# A nanobody on the helix and strand surface of a tRNA deaminase

The starting design was a 118-residue nanobody that rested all three of its CDR loops on a tRNA(adenine(34)) deaminase from ecological metagenomes, possibly a single domain of that enzyme. All structures and effects described here were computed, and none was confirmed by experiment.

Target sequence: MKSKRLDDCYLYTTFEPCPMCTSAVIWAKMKGIVFGANMNDETEQCPQRIKIRCFNIIKKGTPKLELYSNFMRKECKELLKLCR

Starting nanobody: EVQLVESGGGLVQAGGSLRLSCAASGSIDNSPLMRWYRQAPGKQRELVASILYTGRTDYVDSVKGRFTISRDNAENTLYLQMNSLKPEDTAVYYCWDYVIYYYDVEYWGQGTQVTVSS

Computed backbone of the complex, before any changes:
């Protein structure tokens, strides 16, 4: 399924998307991903289950997504403490 | 570990051109974003141009139409073509590389001096 409105949209997320979420963004043909905390900011309460950086996926994807990391990283890292 | 070495700076007359190079000691295939910054004496370091791994570029307004950022992944090199240089372009120019491999690391070059005489 495709939507022309998504190709001007960014996924904003507090935590670097996992491979499943990253693949969904590619499949949806979105413009890019903005995330705050990266995989190495994981906590015991909020772990990365698949230790693959989202950039390693998107650089091999079509279309090529824009990537903006470290967006409000300090604030996003604090939110990771709230995971169960 | 990446080292960034800038070259191509120097003294040039107003209206002239220079091409800056930033050679990376490692591959830039893992660099989603690279930038040029500059710092004039007594001023804060400012962004000049950015280039994404996709090829998308952005520029500060004062250099649009005069400067062109580009990257060559095969040569692991970032470039800044500077045309129609003005005395206010006088600064130390710094290469910046954001690398995502296992960890995120920012690297800075040592800088190259650009001096534009009137």
């Amino acid at each position: 399924m495709k939507s022309k409105r998504l190709d001007d949209c960014y996924l904003y997320t507090t935590f670097e998307p996992c491979p499943m979420c990253t693949s969904a963004v590619i499949w949806a043909k979105m413009k890019g991903i903005v995330f705050g905390a990266n995989m190495n900011d994981e906590t015991e309460q909020c772990p990365q289950r698949i230790k693959i950086r989202c950039f390693n996926i998107i650089k091999k994807g079509t279309p090529k997504l824009e990537l903006y990391s470290n967006f409000m990283r300090k604030e996003c890292k604090e939110l990771l403490k709230l995971c169960r | 570990e990446v080292q960034l070495v800038e070259s191509g700076g120097g003294l040039v007359q107003a209206g002239g051109s220079l091409r800056l190079s930033c050679a990376a000691s490692g591959s830039i295939d893992n660099s989603p974003l690279m930038r040029w910054y500059r710092q004039a004496p007594g001023k804060q370091r400012e962004l000049v141009a950015s280039i994404l791994y996709t090829g998308r570029t952005d520029y500060v307004d004062s250099v649009k139409g005069r400067f062109t950022i580009s990257r060559d992944n095969a040569e692991n090199t970032l470039y800044l073509q500077m045309n129609s240089l003005k005395p206010e372009d006088t600064a130390v120019y710094y290469c910046w590389d954001y690398v995502i491999y296992y960890y995120d690391v920012e690297y800075w070059g040592q800088g190259t001096q650009v001096t534009v005489s009137s």

Residues are numbered sequentially along each chain, without an antibody numbering scheme. Target residues are always marked as such, and all others belong to the nanobody.

The site comprised a helix carrying target F55, I58 and K59, a strand formed by target E66, L67 and Y68, and nearby loops and helical residues. In CDR1, N30 hydrogen-bonded to target K59 and P32 lay against target F55. In CDR2, Y53 reached between helix and strand, T54 touched target K64, and L52 and R56 faced the strand. In CDR3, Y98 hydrogen-bonded to target N70, I100 rested on target R53 and F55, and the backbone of Y102 bonded to target N40 and R53. Y103 leaned on target N40, and D104 formed a salt bridge with target R53.

Each mutant was made from, and compared with, the best design so far, called the template.

## The surface around target F55

Y53I+I100N greatly reduced predicted binding. In the template, Y53 had spread over target F55, I58, K59, K64 and L65 and hydrogen-bonded to the backbone of target L65, while I100 met target F55 from CDR3. Isoleucine lacks the reach and hydroxyl of tyrosine, and asparagine is a polar replacement for a hydrocarbon side chain. Either change could have mattered, but the mutant could not be placed reliably enough to tell.

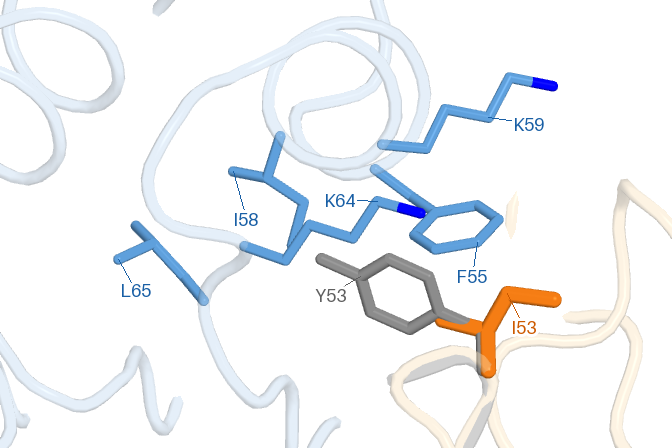
Y53I laid onto the template's pose near target F55, I58, K59, K64 and L65, with the old side chain gray, the new one orange and target residues blue. The close-ups each come from a single predicted structure, whose polar contacts are dashed; the text counts only contacts that most of the models share.

With Y53I+I100K, predicted binding again fell far below that of the template, and no dependable pose emerged. Lysine at position 100 would have brought a positive charge beside target R53, a plausible source of repulsion. Since both mutants so far shared Y53I, however, neither revealed the cost of changing I100 alone.

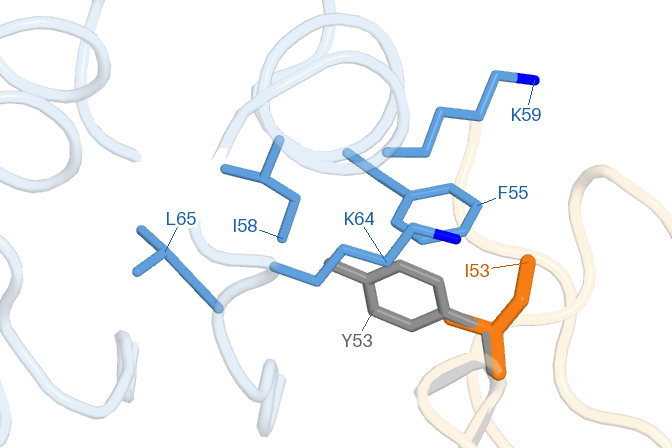
Y53I superimposed on the template's pose, beside target F55, I58, K59, K64 and L65.

Y53R+R56V also brought a large reduction in predicted binding. R56 had made a salt bridge with target E66 and hydrogen bonds to target Y10 and Y68, none of which a valine side chain can supply. Arginine at position 53 would have replaced an aromatic ring with a positive group near target K59 and K64. With the mutant's placement uncertain, these explanations remained conjecture.

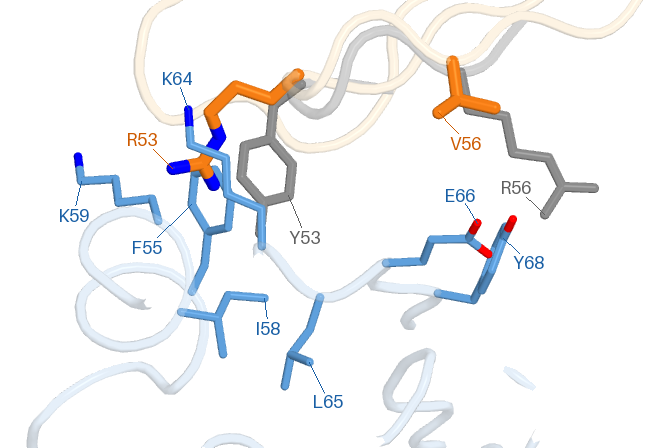
Y53R+R56V laid onto the template's pose, with target F55, I58, K59, K64, L65, E66 and Y68.

Predicted binding was sharply reduced by P32L+I100W, which also left the nanobody without a credible position on the target. Both original residues had touched target F55, and both replacements were larger. Tryptophan in particular may have been too bulky for the space that isoleucine occupied beside target R53, although the pair did not separate the two effects.

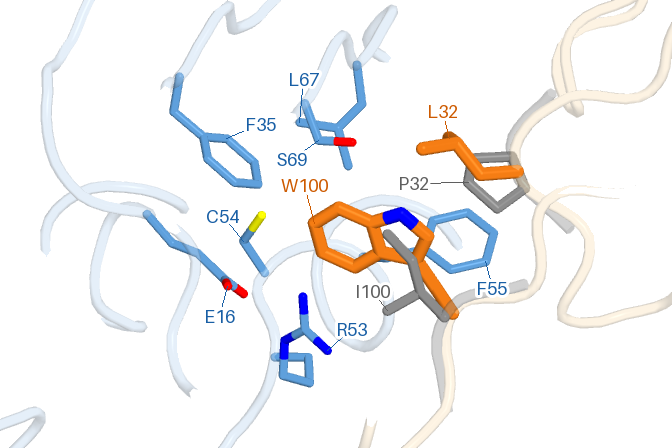
P32L+I100W among target residues including R53, C54, F55, L67 and S69.

## The CDR3 backbone and the edge of the helix

T54S+Y102R left predicted binding essentially unchanged, and the template was retained. Serine kept the contact with target K64 and added one with target E66, while neighbouring Y53 lost its hold on target I58 and L65. Arginine at position 102 preserved the backbone hydrogen bonds to target N40 and R53. Such bonds do not directly involve the side chain, which may explain why so different a residue was tolerated.

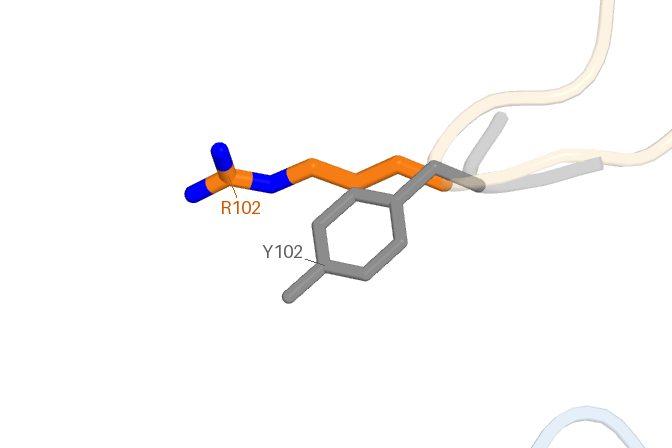
Y102R, with no target residue near enough to be drawn.

P32L+T54F improved predicted binding and became the new template. Leucine maintained the contact with target F55 and extended to target L67. Phenylalanine touched target I58 as well as target K64, whose long aliphatic stem can support a ring. Elsewhere, D29 gained a salt bridge and a backbone hydrogen bond with target K59, and the backbone of Y101 bonded to target R53. Y53 gave up its contacts with target I58 and K64 and its bond to target L65.

Wider nonpolar coverage probably helped, though neither substitution could be credited alone. The result also showed that L32 could be accommodated, casting more suspicion on I100W in the earlier pair.

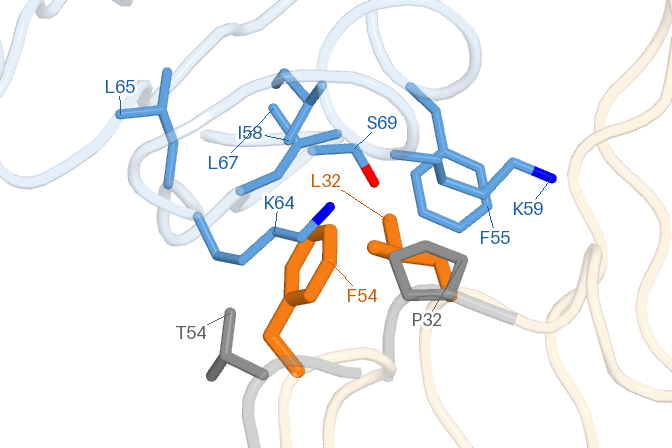
P32L+T54F beside target residues including F55, I58, K64 and L67.

In this new background, Y53V+I100Y reduced predicted binding severely and gave no trustworthy pose. Y53 had still been lying against target F55 and K59, a span that valine would struggle to cover. The pair effectively moved a tyrosine from one flank of target F55 to the other, and the result suggested that the ring and the branched side chain were not interchangeable.

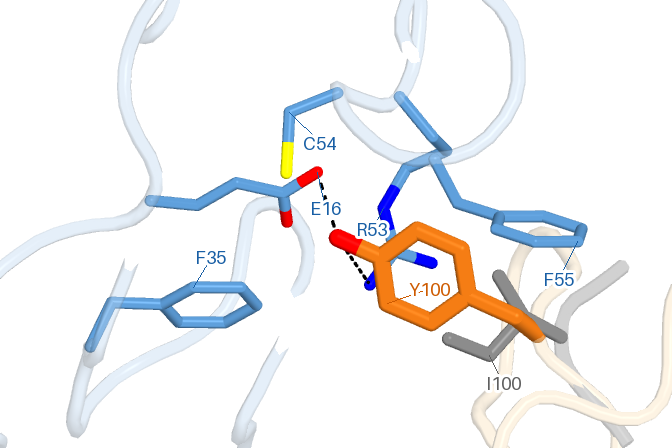
I100Y with target E16, F35, R53, C54 and F55.

## The strand at target E66

Predicted binding was about the same after R56S+Y101T, so neither substitution was carried forward. Serine gave up the salt bridge with target E66 and the hydrogen bond to target Y68, but still touched and hydrogen-bonded to target E66. Threonine kept the backbone bond from position 101 to target R53. Neither the arginine's charge nor the tyrosine's ring therefore seemed essential.

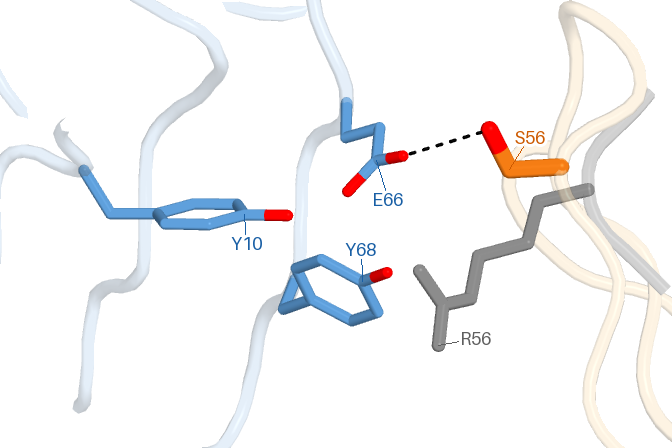
R56S facing target Y10, E66 and Y68.

D29E+R56K improved predicted binding, and this mutant took over as the template. Both substitutions conserved charge, yet both cost a salt bridge. E29 only grazed target F55 and K59, and K56 rested against target E66 without bonding to target Y68. Meanwhile, Y53 recovered its contact with target I58 and its hydrogen bond to the backbone of target L65, and F54 shifted from target I58 to target E66. The contacts at the substituted positions did not explain the gain, which may instead have come from a better seating of CDR2.

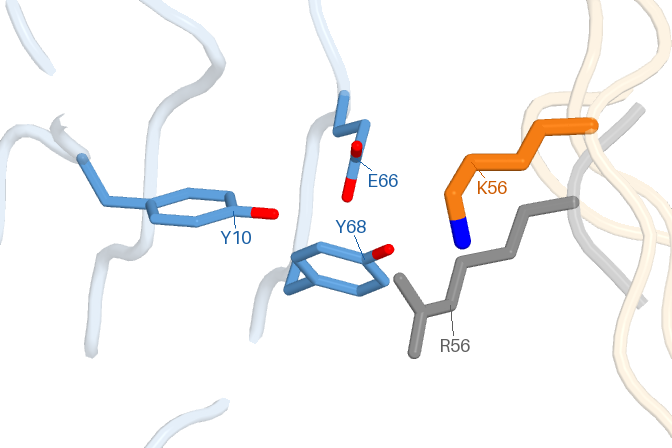
R56K alongside target Y10, E66 and Y68.

## The CDR2 side chains and the rim of CDR3

Y53R+Y103D caused a steep drop in predicted binding, with no reliable placement of the nanobody. It removed the ring that lay across target F55, I58 and K59, along with the one that leaned on target N40. Both sites received charged residues in place of broad packing surfaces. This was the second large loss involving Y53R, although its partner substitution could again have contributed.

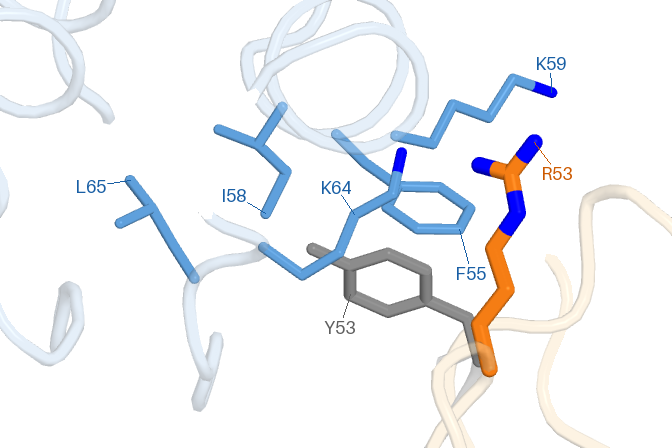
Y53R laid onto the template's pose near target F55, I58, K59, K64 and L65.

For F54R+K56Y, predicted binding was reduced. Arginine kept the contacts that phenylalanine had made with target K64 and E66, and even added a salt bridge to the glutamate. Tyrosine at position 56 no longer rested on target E66 and merely brushed target Y68. The new ion pair was evidently insufficient, perhaps because an exposed salt bridge gains little over the solvation of its separate charges.

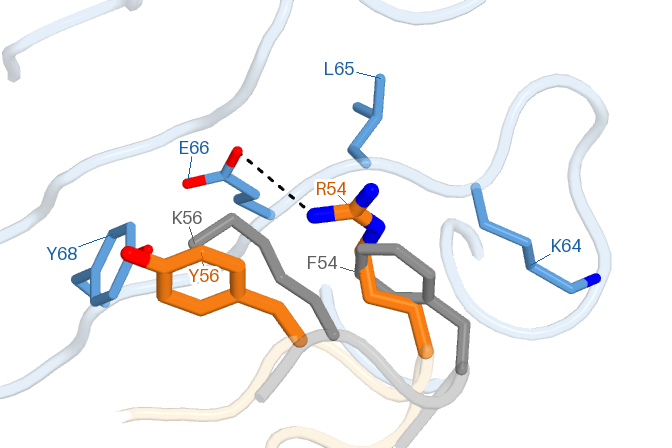
F54R+K56Y with target K64, L65, E66 and Y68.

L52Y+Y101V improved predicted binding and was adopted as the template. Where leucine had touched target E66 and Y68, tyrosine lay against target Y68 alone. Valine at position 101 remained peripheral, skimming target R53 and N56. Around them, F54 gained contacts with target L67 and Y68, Y53 regained target K64, and K56 left target E66. Two nanobody rings now met target Y68, a plausible source of the improvement, though the share of each substitution was unresolved.

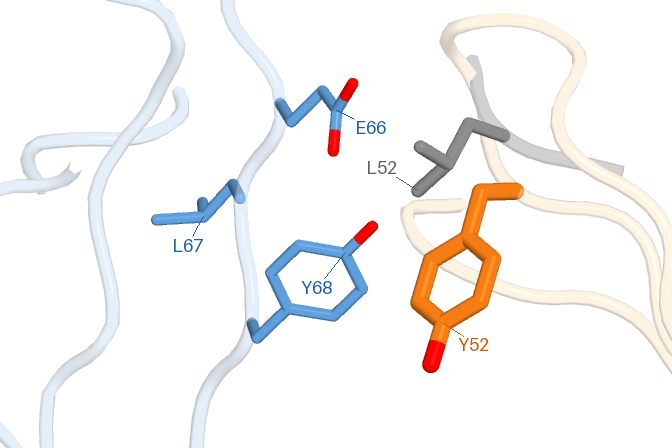
L52Y next to target E66, L67 and Y68.

## The pocket at target R53

Predicted binding was much reduced with I100E+Y102D. Glutamate stayed against target F55, formed a salt bridge with target R53 and hydrogen-bonded to target S69, while D104 gained a hydrogen bond to target N38. Aspartate at position 102 kept the backbone bond to target R53, but lost the one to target N40 and the contact that tyrosine had by then made with target M39. The added polar bonds may not have repaid the cost of partly burying a carboxylate or of loosening the loop from target N40.

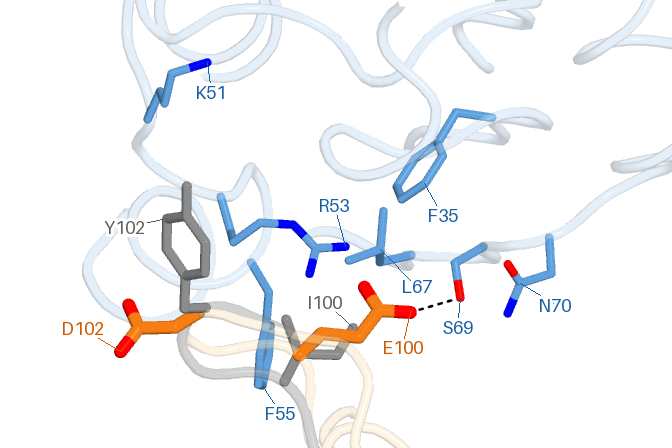
I100E+Y102D among target residues including K51, R53, F55 and S69.

## The span from strand to helix

F54T+Y103P lowered predicted binding by a large margin. Restoring the original threonine exchanged the ring's packing along target E66, L67 and Y68 for glancing contacts with target K64, L65 and E66. Proline scarcely reached target N40, and adjacent Y102 lost its backbone bonds to target N40 and R53, possibly because proline constrained the loop. New hydrogen bonds from K56 to target Y68 and from the V101 backbone to target R53 did not compensate.

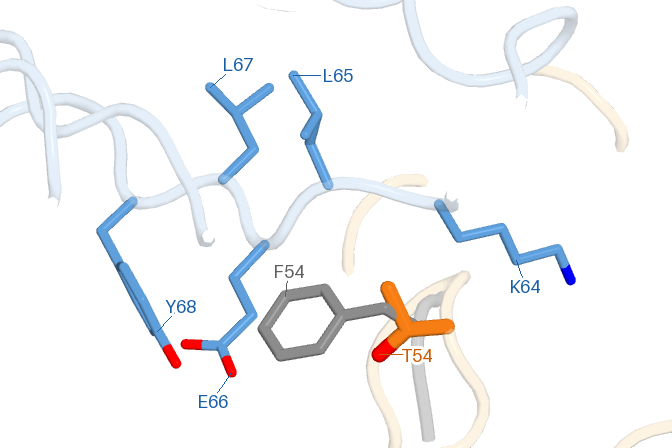
F54T beside target K64, L65, E66, L67 and Y68.

S31D+F54P likewise left predicted binding greatly reduced, this time without a convincing pose. S31 had made only a marginal contact with target F55, and aspartate would have placed a charge near that ring. Proline removed the aromatic surface covering the target strand and may also have distorted the CDR2 turn.

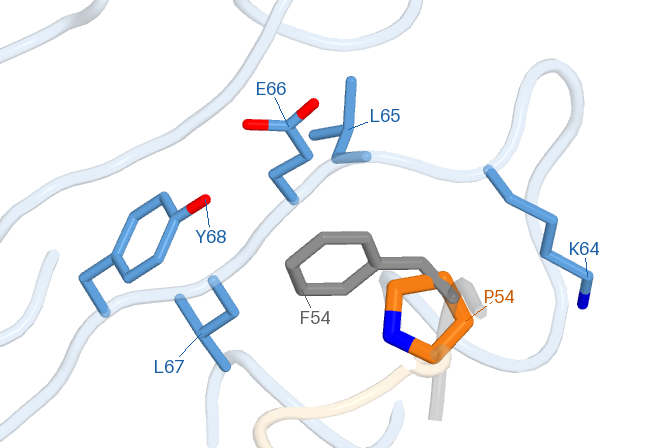
F54P with target K64, L65, E66, L67 and Y68.

A large reduction in predicted binding followed S31V+Y53M, and its binding mode could not be established. Valine altered the light contact with target F55. Methionine, though long and hydrophobic, offered neither a flat ring for target F55, I58, K59 and K64 nor a hydroxyl for hydrogen bonding. As with every earlier replacement of Y53, a second substitution prevented a firm attribution.

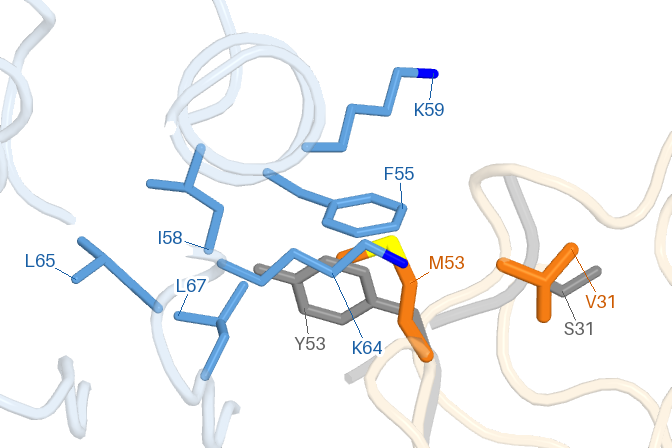
S31V+Y53M laid onto the template's pose, with target F55, I58, K59, K64, L65 and L67.

## The complete interface

The best design overall carried D29E+P32L+L52Y+T54F+R56K+Y101V. Its predicted binding was greatly improved over that of the starting design, and the modelled interface was of moderate confidence.

Final nanobody: EVQLVESGGGLVQAGGSLRLSCAASGSIENSLLMRWYRQAPGKQRELVASIYYFGKTDYVDSVKGRFTISRDNAENTLYLQMNSLKPEDTAVYYCWDYVIVYYDVEYWGQGTQVTVSS

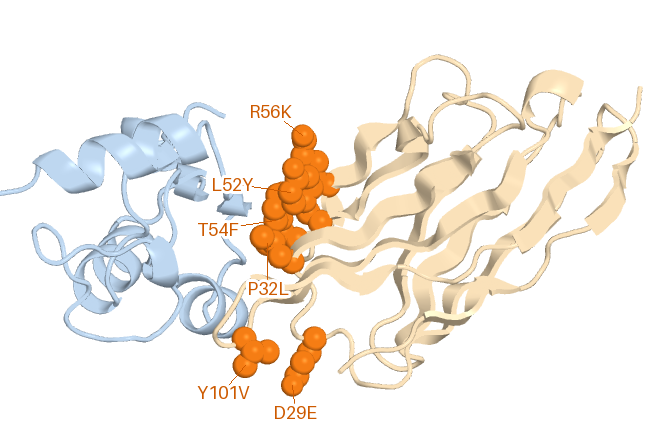
The final complex, with the target pale blue, the nanobody pale orange and the side chains that differ from the start shown as orange spheres.

The predictions favored nonpolar and aromatic coverage of target F55 and the neighbouring strand. Tyrosine at position 53 spanned the helix and bonded to the backbone of target L65, while isoleucine at position 100 fitted against target R53 and F55. Every mutant that replaced either lost heavily, although always with a second substitution. Leucine at position 32 bridged target F55 and L67, and aromatic rings at positions 52 and 54 covered the strand around target Y68.

Around this core, the favored design kept N30 bonded to target K59, Y98 to target N70 and D104 to target R53. It also held Y103 against target N40 and the backbone of position 102 against target N40 and R53. Positions 56 and 101 accepted several kinds of side chain. The predictions argued against polar, charged or bulky aromatic residues at position 100, proline at positions 54 or 103, and giving up a well-seated ring or hydrophobic side chain for an extra salt bridge.